# Mutating a minibinder against UbiX

The target is the flavin prenyltransferase UbiX.

Target sequence: MKRIVIGISGASGVELGLKFVQALPLEIEKYLIISDHAKIVFNKESNTILLDDNNIGAITASGSFKTDAMVIIPCSMNTLAKITHGIADNLLTRTAAVMLKERRPLLLAPREMPFSSIALENMLKLSMLGVHIAPPVLGYYAQNDTLDAMENFLIGKWFDLLGIEHTLFKRWEGA

Starting binder: RPRLYGFSRKELATMAVLYYAKLYGVSVSDEDIEEVVKEYDKRYDNEGEDLNTDEATDKIFDEVDEVVKEFIKERQ

Predicted complex (target, then binder):
């Protein structure tokens, strides 16, 4: 993997999206898009480019710019609905539309509890198109007793879905 | 096949009902969905499986398909 796009959509859970970016291997070129007026102080990370969601002409909006995957963590219900219905009115949704058109890996981490039937239907439709739908649900294992450990487990599972090698959690060593 | 991870059995069953209802060309209300999911749970509810796998999702969808077909047949 050489290039990944990371979207952060919604006001809640921004820190999880930033933690995902920081956990990525340093050699991966990262394109970060932050939506919905989230005020973020992002410390410059090596190999990370912050794009303006209002710049719909940015490099990720073109299918000729080859990216290996995109994630939206967290993904707001509004962003989910726009992607499902082909509405691409900002850079985040336009970049997601490029990923769908080019048949590139796309992962959405939708955030709402409980999910409405409308949200589940949107998620189902995208999942049938090959999109990974993986809500940020904290998994309990006996050793995941801190928020940091729970978040690392979640990010590690998302890396597994994308085929990114990591050491964010210990795997079972056998039976 | 849907790529769904981290959902509850009820949420997966709900999405399966929506999928098969659309496939069979029938409209379902939220009450219809609840009825089908309740019958599914009654018929198949016996395990604490890891639902975070493609195999578990496939199994749930196949099981819900049977319940949806019966539901549709009863409402001809």
């Amino acid at each position: 993997m050489k290039r990944i796009v990371i979207g952060i959509s919604g006001a809640s859970g921004v820190e999880l999206g930033l933690k995902f970016v920081q956990a990525l291997p340093l050699e991966i070129e990262k394109y970060l898009i932050i939506s919905d007026h989230a005020k973020i102080v992002f410390n410059k990370e090596s190999n990370t480019i912050l794009l303006d969601d209002n710049n719909i002409g940015a490099i990720t909006a073109s299918g000729s710019f080859k990216t290996d995957a995109m994630v939206i963590i967290p993904c707001s219900m509004n962003t989910l609905a726009k992607i499902t219905h082909g509405i691409a009115d900002n850079l985040l949704t336009r970049t997601a539309a490029v990923m769908l058109k080019e048949r590139r890996p796309l992962l959405l981490a939708p955030r709402e509890m409980p999910f409405s039937s409308i949200a589940l239907e949107n998620m189902l439709k995208l999942s049938m198109l090959g999109v990974h739908i993986a809500p940020p649900v904290l998994g309990y294992y006996a050793q995941n007793d801190t928020l940091d450990a729970m978040e690392n487990f979640l990010i590690g599972k998302w890396f597994d879905l994308l085929g990114i090698e990591h050491t964010l959690f210990k795997r079972w060593e056998g039976a | 096949r849907p790529r769904l991870y981290g959902f509850s059995r009820k949420e997966l069953a709900t999405m399966a009902v929506l999928y098969y209802a659309k496939l069979y060309g029938v409209s379902v209300s939220d009450e219809d969905i609840e009825e089908v999911v309740k019958e599914y749970d009654k018929r198949y509810d016996n395990e604490g499986e890891d639902l975070n796998t493609d195999e578990a999702t496939d199994k749930i969808f196949d099981e819900v398909d049977e319940v949806v077909k019966e539901f549709i047949k009863e409402r001809q």

All structures and outcomes here are computed predictions, not laboratory measurements.

## 1. E11→K

The starting design is our first reference. In its first helix, E11 rests against target F115. Would you expect E11→K to destabilise the complex?

Result: Yes, the complex is predicted to be much less stable. The variant has no reliable pose, so its contacts are unknown. The charge reversal may be responsible.

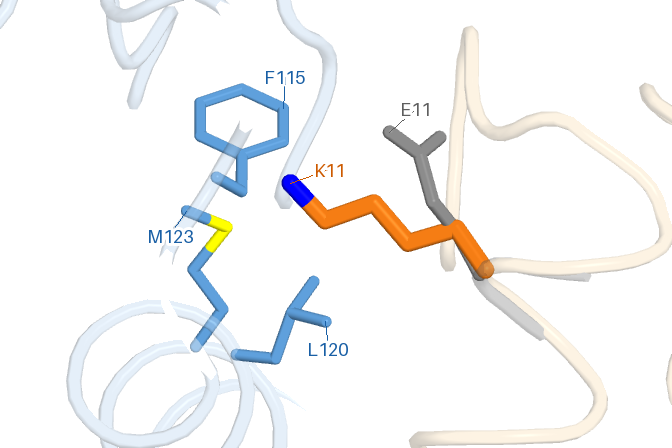
E11→K overlaid on the reference pose near target F115, L120 and M123, with the old side chain gray, the new one orange and target residues blue. These views use one predicted model apiece and draw its polar contacts as dashes; a bond that most other predictions lack is treated as absent in the text.

## 2. E11→D

Would shortening the same glutamate beside target F115 to aspartate be a step backward?

Result: No, the prediction is more like standing still. D11 touches target L120 instead, and binder F61 leaves target L124. Keeping the negative charge may matter more than reach. The reference stays.

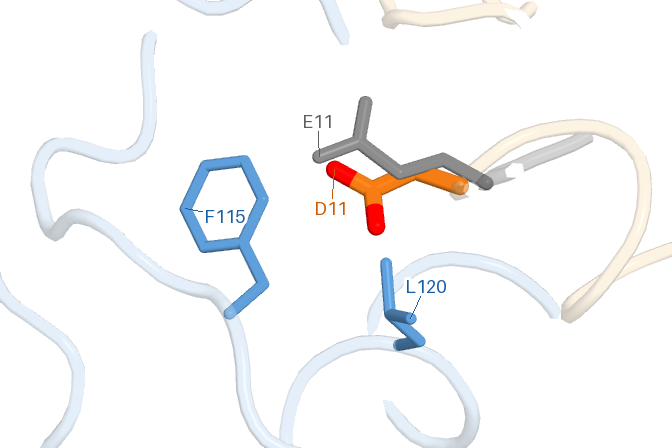
E11→D with target F115 and L120.

## 3. E31→D

Binder E31, in the second helix, has no lasting target contact. Following E31→D, how does binding compare with the reference?

Result: It is predicted to be comparable. D31 also makes no steady contact and keeps the charge, so little seems to change.

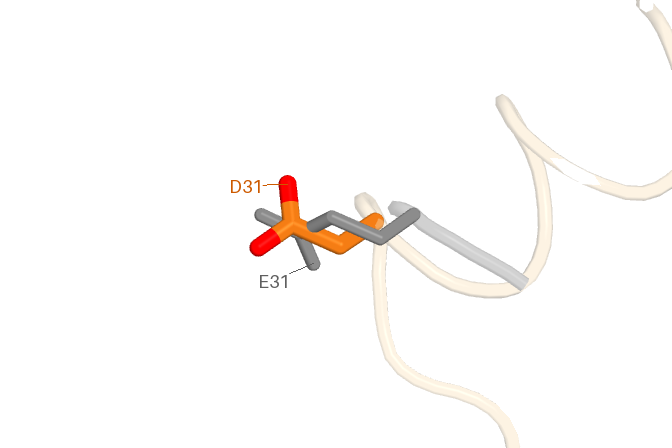
E31→D, with no target residue close enough to show.

## 4. D30→G

Next door, binder D30 hydrogen-bonds to target S117. Is D30→G harmful or helpful?

Result: Harmful to predicted binding. Glycine has no side chain to accept the hydrogen bond, and the contact disappears. Its flexibility may also loosen the helix. D30 stays.

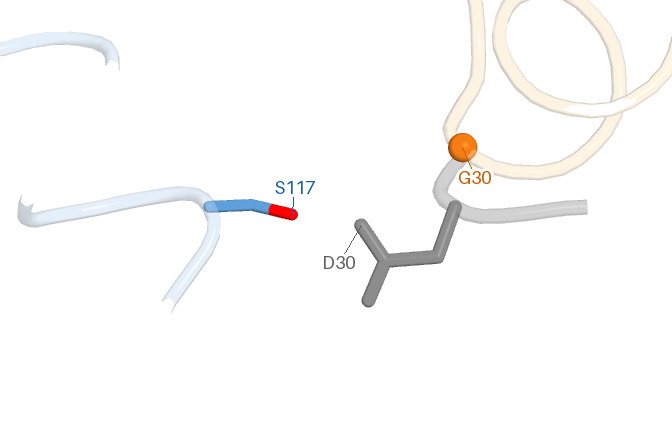
D30→G with target S117.

## 5. P2→L

In the binder's opening loop, P2 lies against target M128. Does P2→L strengthen or weaken the complex?

Result: It strengthens the modelled complex, and this variant becomes the reference. L2 makes a backbone hydrogen bond to target S127, and binder R3 gains a hydrogen bond to the backbone of target G130. Replacing proline frees the backbone and supplies an amide hydrogen, which plausibly helps the loop settle.

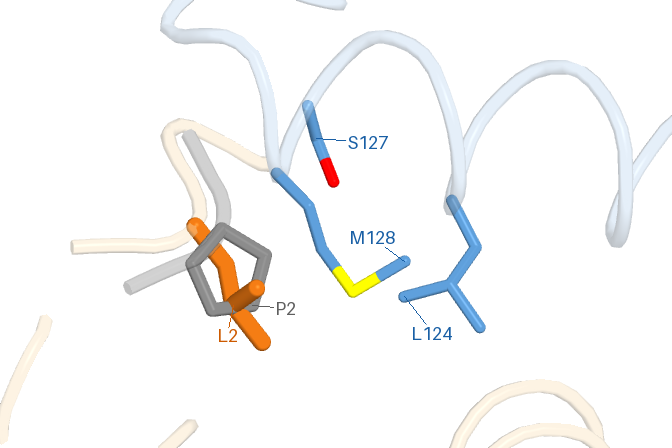
P2→L with target L124, S127 and M128.

## 6. E11→D

With L2 in place, binder E11 touches target F115 and L120. Does E11→D make this binder stickier?

Result: No, it is predicted to be about equally sticky. D11 keeps only L120, and binder R3 loses its bond to target G130. Either acidic residue seems to serve, and E11 stays.

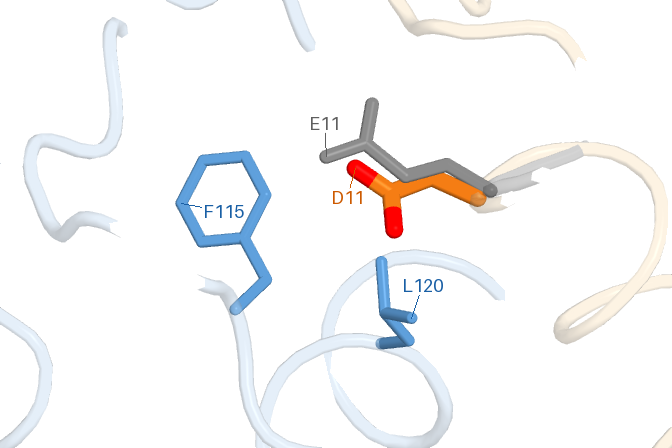
E11→D in the binder carrying L2, with target F115 and L120.

## 7. L18→A

Binder L18, in the first helix, leans on target E121. Would you expect L18→A to destabilise the complex?

Result: Yes, predicted stability falls sharply, and no dependable pose emerges. Leucine can cover the nonpolar stem of a glutamate, whereas alanine probably leaves a gap. L18 may also support the binder's own fold.

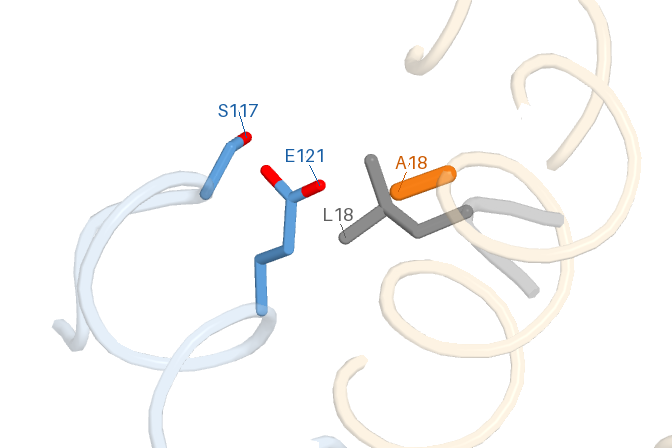
L18→A with target S117 and E121.

## 8. F7→L

Binder F7, in the opening loop, nestles among target F115, L120, M123, I133 and P135. Would F7→L be a step backward?

Result: No, predicted binding holds roughly level. L7 retains only F115 and P135, but binder M15 now reaches target M123 and binder L2 touches target S127. A smaller hydrophobic residue seems sufficient, perhaps because its neighbours compensate. F7 stays.

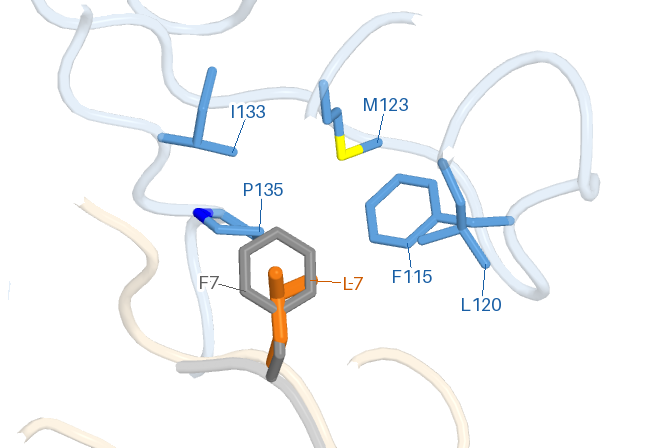
F7→L with target F115, L120, M123, I133 and P135.

## 9. R3→H

Binder R3 lies along target G130, V131 and H132, hydrogen-bonds to G130 and H132, and pairs backbone to backbone with I133. Following R3→H, how does binding compare?

Result: It is expected to match the reference, which stays. H3 still touches G130 and H132 and pairs with I133, but loses V131 and the other hydrogen bonds. This suggests that the backbone pairing matters more than arginine's long, charged side chain.

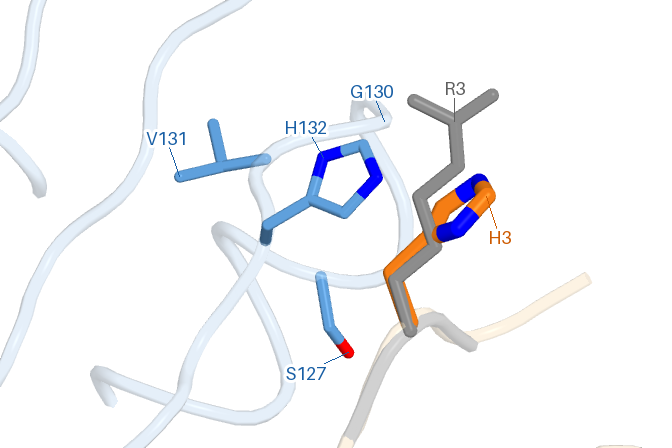
R3→H with target S127, G130, V131 and H132.

## 10. L12→M

Binder L12 sits in the first helix without consistently touching the target. Is L12→M harmful or helpful?

Result: Neither, according to the prediction. M12 makes no steady contact either, and one helix-friendly hydrophobic residue presumably substitutes for another. L12 stays.

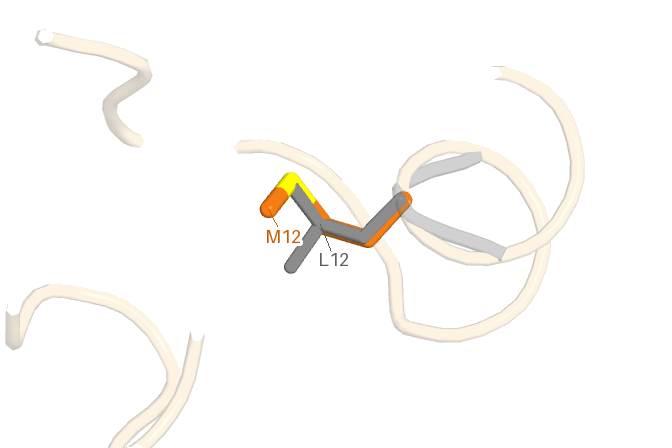
L12→M, with no target residue close enough to show.

## 11. R1→N

The binder's first residue, R1, only grazes target S127. Does R1→N strengthen or weaken the complex?

Result: It is predicted to do neither. N1 brushes S127 just as lightly, so the charge at this end of the chain seems unimportant. R1 stays.

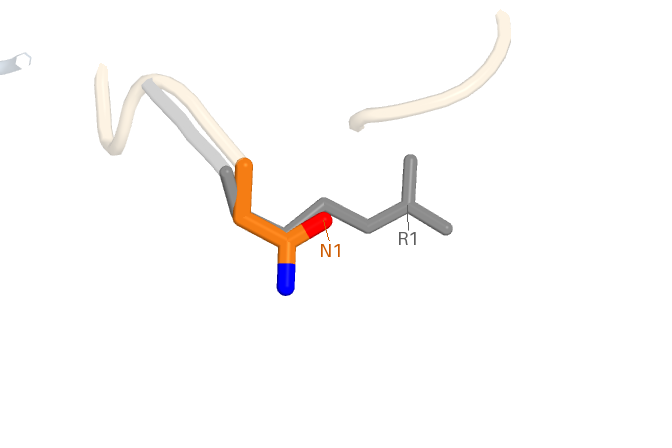
R1→N, with no target residue close enough to show.

## 12. E11→K

The reference still carries L2, with E11 against target F115 and L120. Does E11→K make this version stickier?

Result: No, it is predicted to be far less sticky, again without a trustworthy pose. Since aspartate is tolerated, losing the negative charge is a plausible cause, although E11 shows no salt bridge to the target.

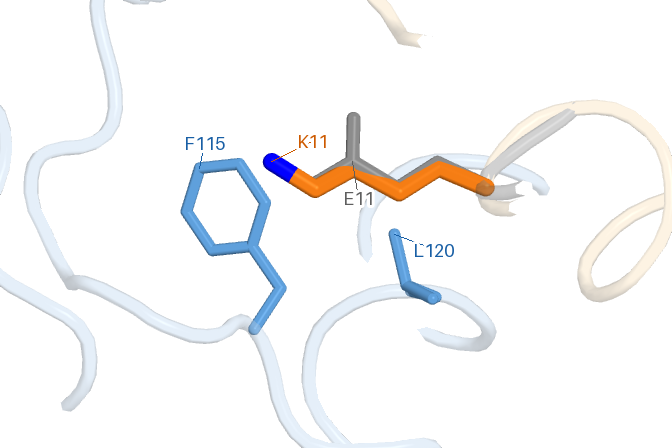
E11→K overlaid on the reference pose, with target F115 and L120.

## 13. L4→V

In the opening loop, binder L4 contacts target S127 and I133. Would you expect L4→V to destabilise the complex?

Result: No, computed stability stays about the same. V4 holds on to I133, while binder L2 picks up target S127. A shorter hydrophobic side chain appears adequate, but L4 stays.

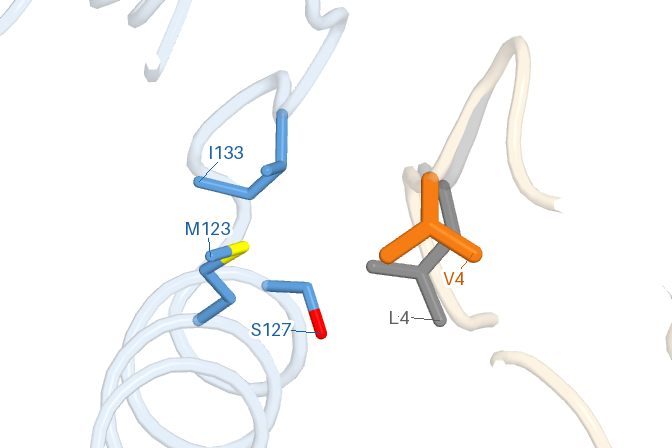
L4→V with target M123, S127 and I133.

## 14. T57→I

Binder T57, in the third helix, has no persistent contact with the target. Would T57→I be a step backward?

Result: No, it is a predicted step forward, and this variant becomes the reference. I57 has no steady target contact either, so contacts do not explain the gain. Isoleucine might improve packing within the binder.

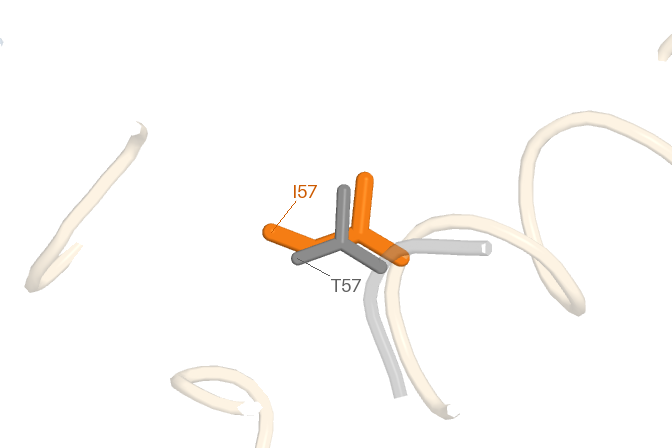
T57→I, with no target residue close enough to show.

## 15. L4→P

In the reference, now carrying L2 and I57, L4 still touches target S127 and I133. Following L4→P, how does binding compare?

Result: It is predicted to be much worse. P4 has no stable target contact, binder L2 loses target L124 and M128, and binder R3 loses target G130. Given that valine is tolerated, proline's rigid backbone and missing amide hydrogen probably distort the loop.

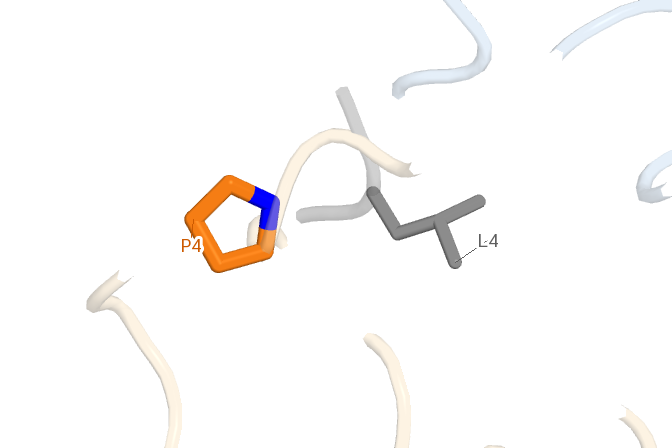
L4→P with the old binder overlaid on the new pose, and no target residue close enough to show.

## 16. E11→S

Binder E11 now rests on target L120 alone. Is E11→S harmful or helpful?

Result: Very harmful to predicted binding, so E11 stays. S11 still touches L120, though binder L2 loses target L124. The contacts hardly account for so large a drop, but a need for negative charge would fit the aspartate, lysine and serine variants alike.

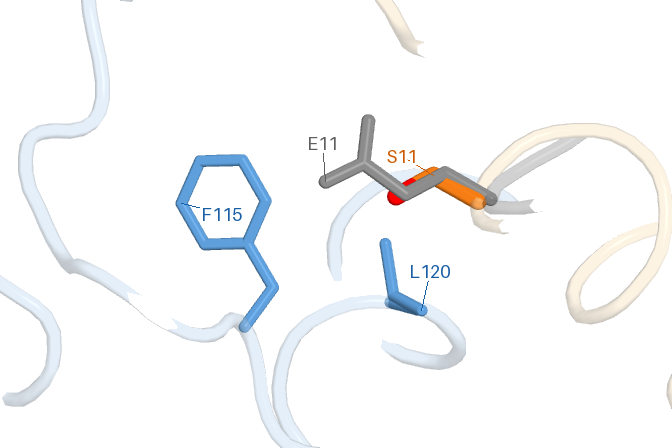
E11→S with target F115 and L120.

## What this target wants

The best design combines P2→L and T57→I, and is predicted to bind far better than the start.

Final binder: RLRLYGFSRKELATMAVLYYAKLYGVSVSDEDIEEVVKEYDKRYDNEGEDLNTDEAIDKIFDEVDEVVKEFIKERQ

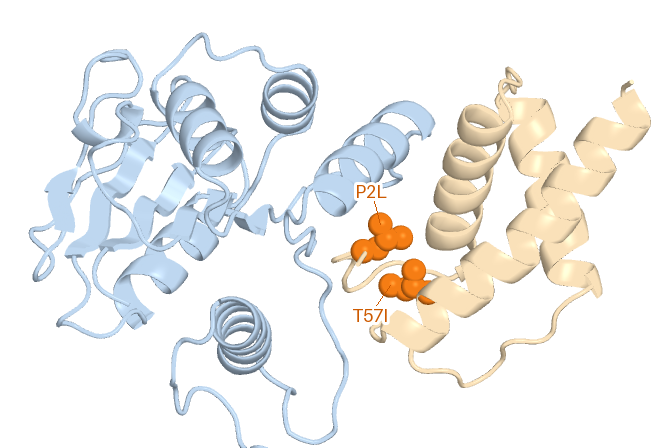
The final complex, with the target pale blue, the binder pale orange and the mutated side chains as orange spheres.

The predictions favor an opening loop that pairs with the backbone of target I133 through binder R3 and Y5, with hydrophobic side chains around it. Leucine is preferred to proline at binder position 2, where it finally rests on target L124 and M128. Leucine or valine suits position 4, against target I133, and phenylalanine or leucine suits position 7, against target F115 and P135. Position 3 accepts arginine or histidine.

In the binder's first helix, the predictions favor an acidic residue at 11 and leucine's bulk at 18. Binder T14, M15 and Y19 cover target L120, L124 and M128, though none is tested by mutation. Farther along, the favored choices are binder D30, for its hydrogen bond to target S117, and I57, whose benefit seems indirect.

The binder residues to avoid, by these predictions, are proline at 2 or 4, lysine or serine at 11, alanine at 18 and glycine at 30.